# A helical minibinder against a hemerythrin domain protein

The starting design is a 64-residue minibinder whose two helices, joined by a loop, lie against a largely helical surface. Its target is a hemerythrin HHE cation binding domain-containing protein from Burkholderiaceae.

Target sequence: MSLTTILKGEHQEIFRLLEACRDLGLTDAGRAKLKEAKALVMAHLAREDRSLYPQMQQHAVTKDLATSYASEMKGISQEVLTFFDSLERGKTGMDFARQMGAAIVHLRQRMTREEIRLYPAFDQHCA

Starting design: KKKKKKDDDEDEEELEDREDELEEEALYLTSKMFPGDEEVREWVREQLRKLRRRRRRRKKKRKR

Predicted complex (target, then binder):
């Protein structure tokens, strides 16, 4: 199984877990799904840092793209992890709802850009 | 070269449209996670209105 196929599968599972929370809400079961999603996000980011970006940064054709995507991901990662921290600390209310919505939007939009731009470039030049 | 630039613009437009769809989906999810919260529901409605206005302006600009 190729690296980018693995990475796309992780995207799908992350969003499957987030969609499961829609029906469960912030019950014990819903929070368990969010913890599972957090763990998968962290493992996914580590796989990209360990296996994806270093290879793309070795090639002139993909180096700038990979550097830009890695830099942007740092901000999105911090936003998403801060959301999970707020959840674990029991935050609620309108500010938390906005934080959750923003984190989910930005993560999903970023992972879609990865599938449309970043991963095809890896497959073309690095695989 | 001119053909490549046009293809890049079309790809970017498709990505923008997909990003808008994802934003709409995430706003819907947020609303569902806080059922019965009127403040969240009103905020979501406002965000959706802004999103739809932005999408119309973008489509209009593309057709010039």
């Amino acid at each position: 199984m190729s690296l980018t196929t693995i990475l796309k599968g992780e995207h799908q599972e992350i969003f499957r877990l987030l969609e499961a929370c829609r029906d469960l809400g912030l019950t014990d079961a819903g929070r368990a799904k969010l913890k599972e999603a957090k763990a998968l996000v962290m493992a996914h980011l580590a796989r990209e840092d360990r296996s994806l970006y270093p290879q793309m940064q070795q090639h002139a054709v993909t180096k700038d793209l990979a550097t830009s995507y890695a830099s942007e991901m740092k901000g999105i990662s911090q936003e998403v992890l801060t959301f999970f921290d707020s959840l674990e600390r029991g935050k609620t209310g309108m500010d938390f709802a906005r934080q959750m919505g923003a984190a989910i939007v930005h993560l999903r939009q970023r992972m879609t850009r990865e599938e449309i731009r970043l991963y095809p470039a890896f497959d073309q030049h690095c695989a | 070269k001119k053909k490549k630039k046009k293809d890049d613009d079309e790809d970017e437009e498709e990505l923008e449209d997909r990003e808008d769809e994802l934003e709409e989906e995430a706003l819907y999810l947020t609303s569902k996670m806080f059922p019965g919260d009127e403040e969240v529901r009103e905020w979501v409605r406002e965000q959706l209105r802004k999103l739809r206005r932005r999408r119309r302006r973008r489509k209009k600009k593309r057709k010039r």

Glutamates on the binder's first helix pair with target Arg108, Arg113 and Arg117. The end of that helix and the loop cover a nonpolar patch around target Leu26, Ala97, Met100 and Ile104, while the second helix rests on target Met94. All structures and binding changes here are computed, not measured, and reflect how a structure prediction model rates each variant's interface.

## Candidate 1

Glutamine in place of Glu12, asparagine in place of Glu19 and methionine in place of Glu25 are expected to reduce affinity sharply. These first-helix glutamates form the salt bridges to target Arg108, Arg113 and Arg117. The variant has no reliable pose, but neutralizing all three plausibly removes too much electrostatic attraction.

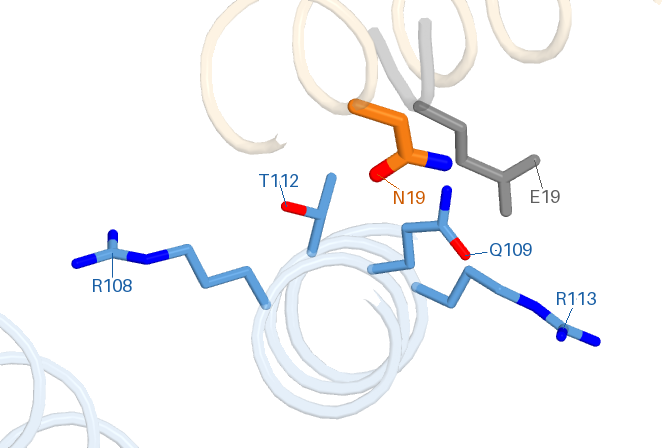
Asparagine (orange) in place of Glu19 (gray), with target Arg108, Gln109, Thr112 and Arg113 (blue). Here and below, any dashes link polar atoms that lie close in one sampled model; the discussion ignores those that don't recur across predictions.

## Candidate 2

With tryptophan in place of Leu29, isoleucine in place of Thr30 and tyrosine in place of Val40, predicted binding is weaker. The original residues touch target Ile104, Met100 and Met94, respectively, among others. Enlarging them together may crowd the patch, although the placement is too uncertain to show a clash.

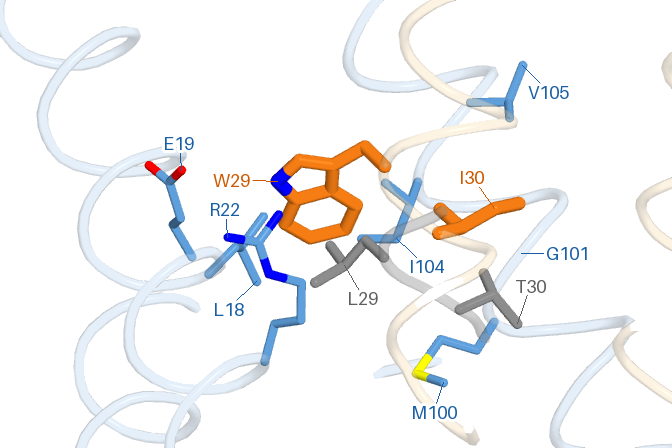
Tryptophan in place of Leu29 and isoleucine in place of Thr30, near target Arg22, Met100 and Ile104.

## Candidate 3

Phenylalanine in place of both Glu23 and Ala26, with glutamine in place of Glu39, is predicted to diminish binding greatly. In the baseline, the first two meet target Val105 and the third meets target Met94. No dependable complex emerges; two rings on neighboring helical turns may be too bulky for this close approach.

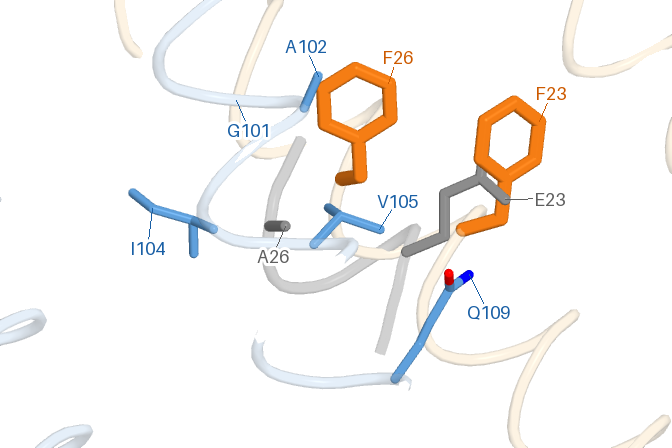
Phenylalanine in place of Ala26 and Glu23, around target Gly101, Ile104 and Val105.

## Candidate 4

Serine in place of both Glu19 and Glu23, plus phenylalanine in place of Tyr28, is predicted to be harmful. The glutamates reach target Val105, Gln109 and Arg113, whereas the tyrosine only grazes target Arg22. Serine may be too short to keep the glutamates' contacts, but the new arrangement is unresolved.

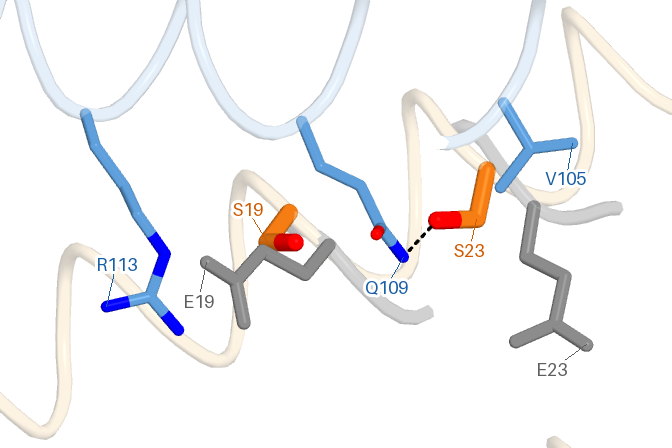
Serine in place of Glu19 and Glu23, with target Val105, Gln109 and Arg113.

## Candidate 5

Predicted binding is weaker with proline in place of Leu22, lysine in place of Glu23 and leucine in place of Glu39. Binder Leu22 lies against target Arg108, Gln109 and Thr112. Proline could distort the helix there, and lysine brings positive charge toward an arginine-rich surface. Neither idea can be checked without a trustworthy pose.

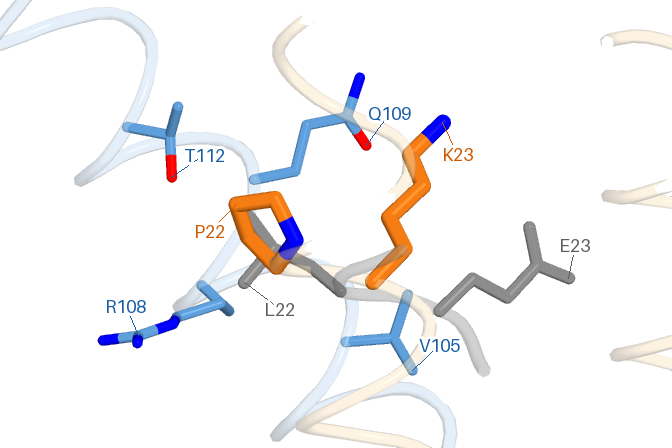
Proline in place of Leu22 and lysine in place of Glu23, opposite target Val105, Arg108 and Thr112.

## Candidate 6

Leucine in place of Glu19, with tyrosine in place of both Lys32 and Glu39, is expected to reduce affinity substantially. The mutations remove a salt bridge to target Arg113 and put rings at positions touching target Arg22 and Met94. The binder cannot be placed reliably, so the cause remains open.

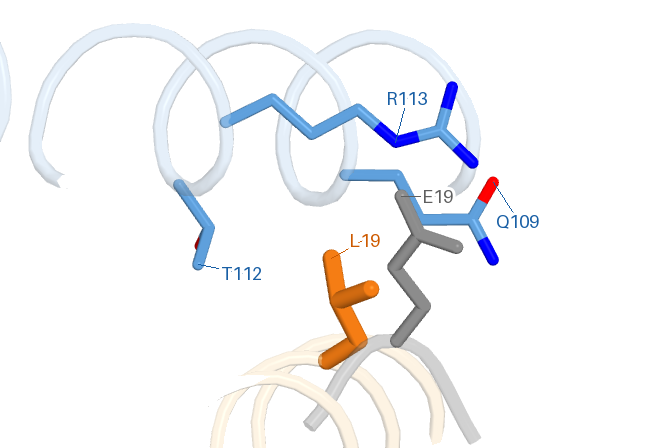
Leucine in place of Glu19, beside target Gln109, Thr112 and Arg113.

## Candidate 7

Glutamine in place of Glu23, methionine in place of Ala26 and tyrosine in place of Met33 are predicted to be very harmful. The first two positions face target Val105, while binder Met33 nestles among target Cys21, Gly25, Leu26 and Met100. Larger side chains may fit these sites poorly, though the variant's geometry is uncertain.

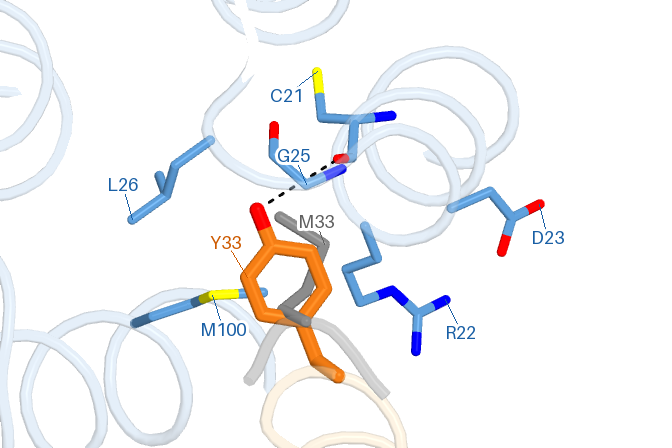
Tyrosine in place of Met33, with target Cys21, Gly25, Leu26 and Met100.

## Candidate 8

Tyrosine in place of Glu23, tryptophan in place of Leu29 and aspartate in place of Lys32 are predicted to boost binding greatly. The tyrosine keeps the contact with target Val105. The tryptophan retains leucine's contacts with target Arg22 and Ile104, extends to target Leu18 and Met100, and hydrogen-bonds to the backbone of that Leu18. The aspartate forms a salt bridge with target Arg22, where lysine offered a like charge.

Fuller packing and complementary charge probably outweigh the contacts lost by binder Thr30 and Val40, although no single mutation can be credited. All three enter the new baseline.

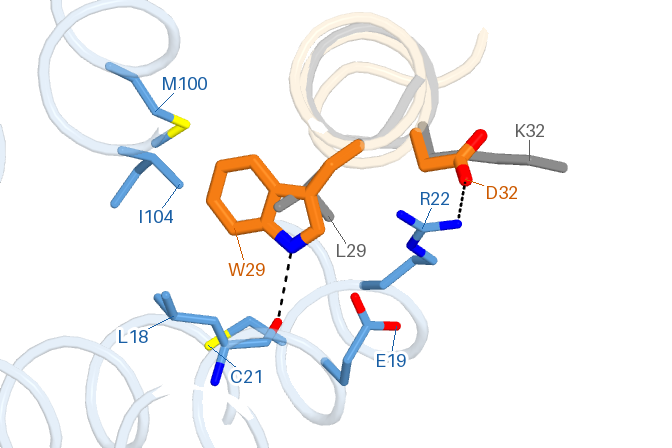
Tryptophan in place of Leu29 and aspartate in place of Lys32, with target Leu18, Arg22, Met100 and Ile104.

## Candidate 9

With glutamate in place of both Asp11 and Asp32, and threonine in place of Glu19, predicted binding is much weaker. Binder Asp11 hardly reaches the target, but binder Glu19 and Asp32 pair with target Arg113 and Arg22. Removing one acid and lengthening the other may disturb those pairs; no credible pose is available to confirm it.

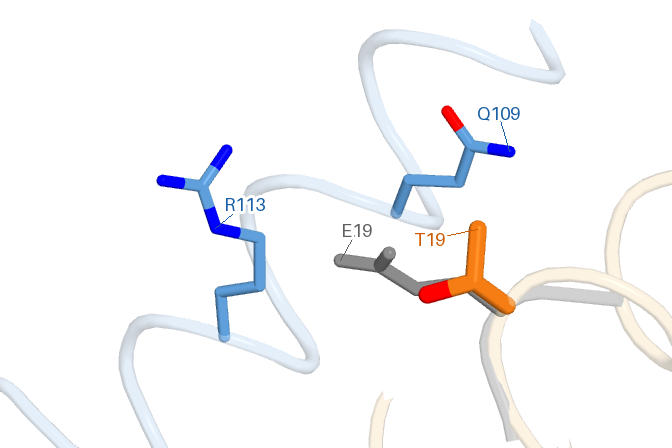
Threonine in place of Glu19, near target Gln109 and Arg113.

## Candidate 10

Alanine in place of Leu15, tryptophan in place of Phe34 and leucine in place of Val40 are predicted to diminish binding severely. Alanine shortens a side chain that leans on target Arg113. The others add bulk where the loop meets target Leu26 and Met100 and the second helix meets target Met94. Crowding is possible, but the docking is unreliable.

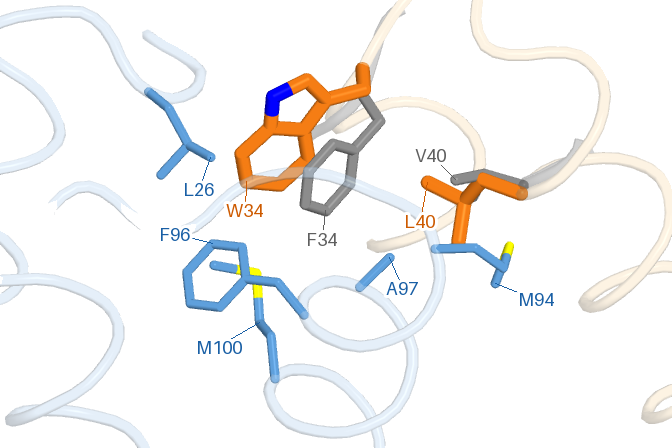
Tryptophan in place of Phe34 and leucine in place of Val40, laid onto the baseline's pose beside target Leu26, Met94 and Met100.

## Candidate 11

Glutamate in place of Asp8, aspartate in place of Leu22 and methionine in place of Phe34 are expected to enhance affinity. The aspartate stays against target Arg108 and Gln109 and hydrogen-bonds to target Thr112, so it may suit these polar neighbors better than leucine. In the loop, methionine keeps target Leu26, Ala97 and Met100 but gives up target Phe96.

The new glutamate has no lasting partner. Elsewhere, binder Arg18 gains contact with target Thr112 and Ile116, while binder Glu25 comes close to the like-charged target Glu19. This candidate becomes the baseline.

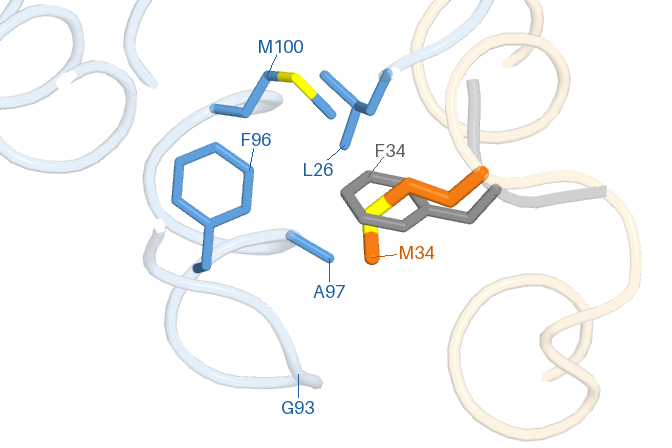
Methionine in place of Phe34, with target Leu26, Phe96, Ala97 and Met100.

## Candidate 12

Glutamine in place of both Asp22 and Trp43, with tyrosine in place of Glu25, makes predicted binding far weaker. Binder Gln22 trades the hydrogen bond to target Thr112 for one to target Arg108. The tyrosine hydrogen-bonds to target Glu19 but forfeits the baseline's salt bridge to target Arg22. On the second helix, Gln43 keeps target Met94 and loses target Arg98. The new hydrogen bonds apparently cannot repay the loss of two charges and a broad aromatic surface.

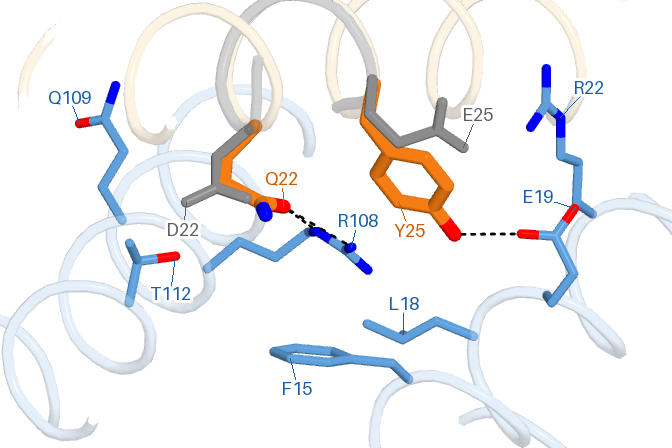
Tyrosine in place of Glu25 and glutamine in place of Asp22, among target Glu19, Arg22, Arg108 and Thr112.

## Candidate 13

With leucine in place of both Asp11 and Glu14, and glutamine in place of Leu15, predicted binding is stronger. Neither acid has a steady partner, whereas both leucines reach target Ile116, and binder Leu11 also touches target Arg117. The glutamine preserves contact with target Arg113, adds target Ile116 and hydrogen-bonds to target Arg117, which now also pairs with binder Glu8. The gain plausibly comes from extending the interface along the early first helix. All three mutations are carried forward.

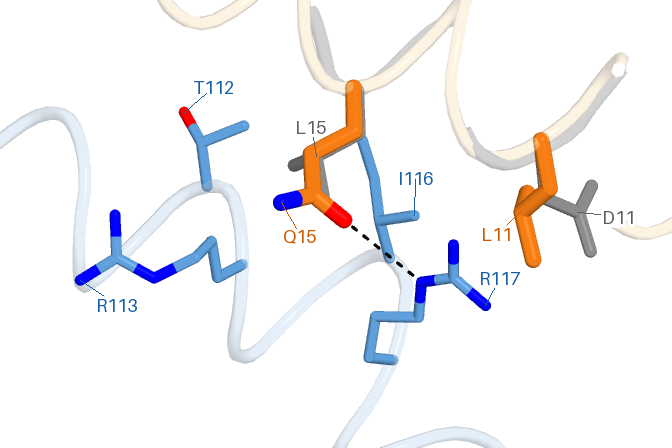
Glutamine in place of Leu15 and leucine in place of Asp11, with target Arg113, Ile116 and Arg117.

## Candidate 14

Asparagine in place of Glu12, with alanine in place of both Glu25 and Asp32, is predicted to be harmful. The asparagine gains a hydrogen bond to target Arg117, and both alanines still touch the target. However, both salt bridges to target Arg22 disappear, as does a backbone hydrogen bond between binder Met33 and target Leu26. Leaving that arginine without its acidic partners is a likely cost.

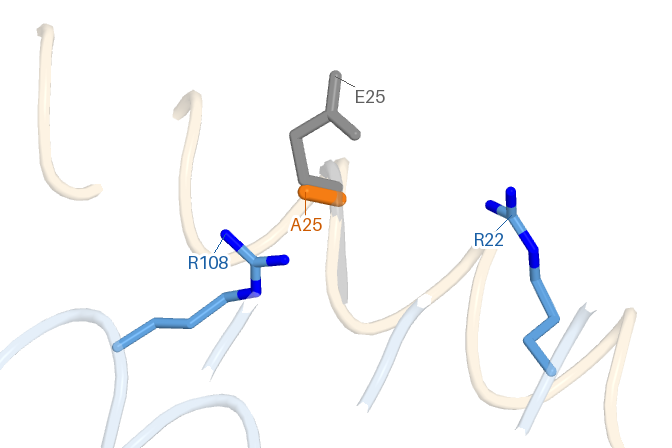
Alanine in place of Glu25, with target Arg22 and Arg108.

## Candidate 15

Leucine in place of Glu19, phenylalanine in place of Trp29 and valine in place of Thr30 are predicted to be harmless, with no clear gain. Leucine loses the salt bridge to target Arg113 but keeps the backbone hydrogen bond to target Gln109. Phenylalanine preserves most of tryptophan's packing without its hydrogen bond, and valine meets target Ala97 and Met100 instead of Gly101. Either the lost polar contacts matter little here or new packing offsets them. The baseline stays.

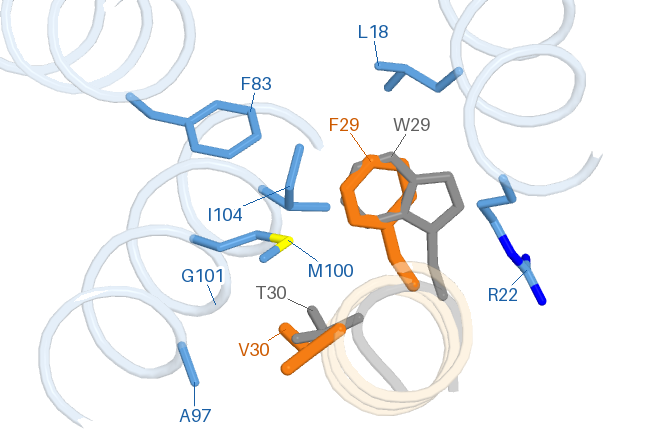
Phenylalanine in place of Trp29 and valine in place of Thr30, near target Leu18, Ala97, Met100 and Ile104.

## Candidate 16

Isoleucine in place of Leu11, glutamate in place of Tyr23 and phenylalanine in place of Trp29 leave predicted binding essentially unchanged. Isoleucine keeps target Arg117 but loses target Ile116, glutamate still touches target Val105, and binder Arg18 gains a salt bridge to target Glu115. Phenylalanine again covers target Leu18, Met100 and Ile104, suggesting that aromatic packing matters more than tryptophan's hydrogen bond. These mutations are not kept.

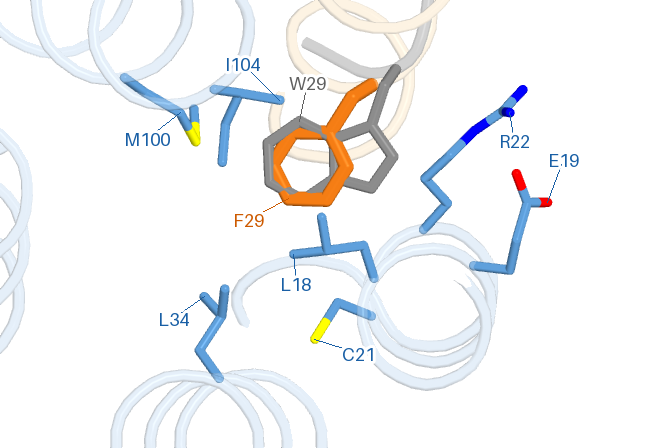
Phenylalanine in place of Trp29, among target Leu18, Cys21, Arg22, Met100 and Ile104.

## What the target wants from a binder

Candidate 13 is the best design overall, with predicted binding far stronger than at the start and a confidently modelled interface. It combines the mutations of candidates 8, 11 and 13.

Final design: KKKKKKDEDELEELQEDREDEDYEEALYWTSDMMPGDEEVREWVREQLRKLRRRRRRRKKKRKR

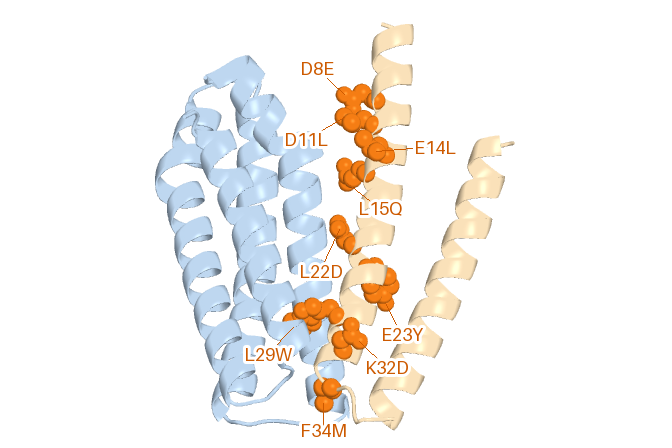
The final complex, with the target pale blue, the binder pale orange and side chains that differ from the start as orange spheres.

Because mutations always come in groups, preferences at single positions are inferences. The predictions favor a nonpolar core, with tryptophan or phenylalanine at binder position 29 and methionines at 33 and 34, covering target Leu18, Leu26, Met100 and Ile104. Beside it, they favor acids at binder positions 25 and 32 for target Arg22, and retaining binder Trp43 against target Met94 and Arg98.

Earlier in the first helix, they favor binder Asp22 beside target Thr112, binder Leu11 and Leu14 over target Ile116, and binder Glu8 and Gln15 at target Arg117. Binder positions 19 and 23 tolerate some variation in the developed interface. The combinations predicted to diminish binding warn against stripping several acids from the arginine-facing surface, putting proline inside the first helix, or adding bulk at binder positions 26, 33, 34 and 40.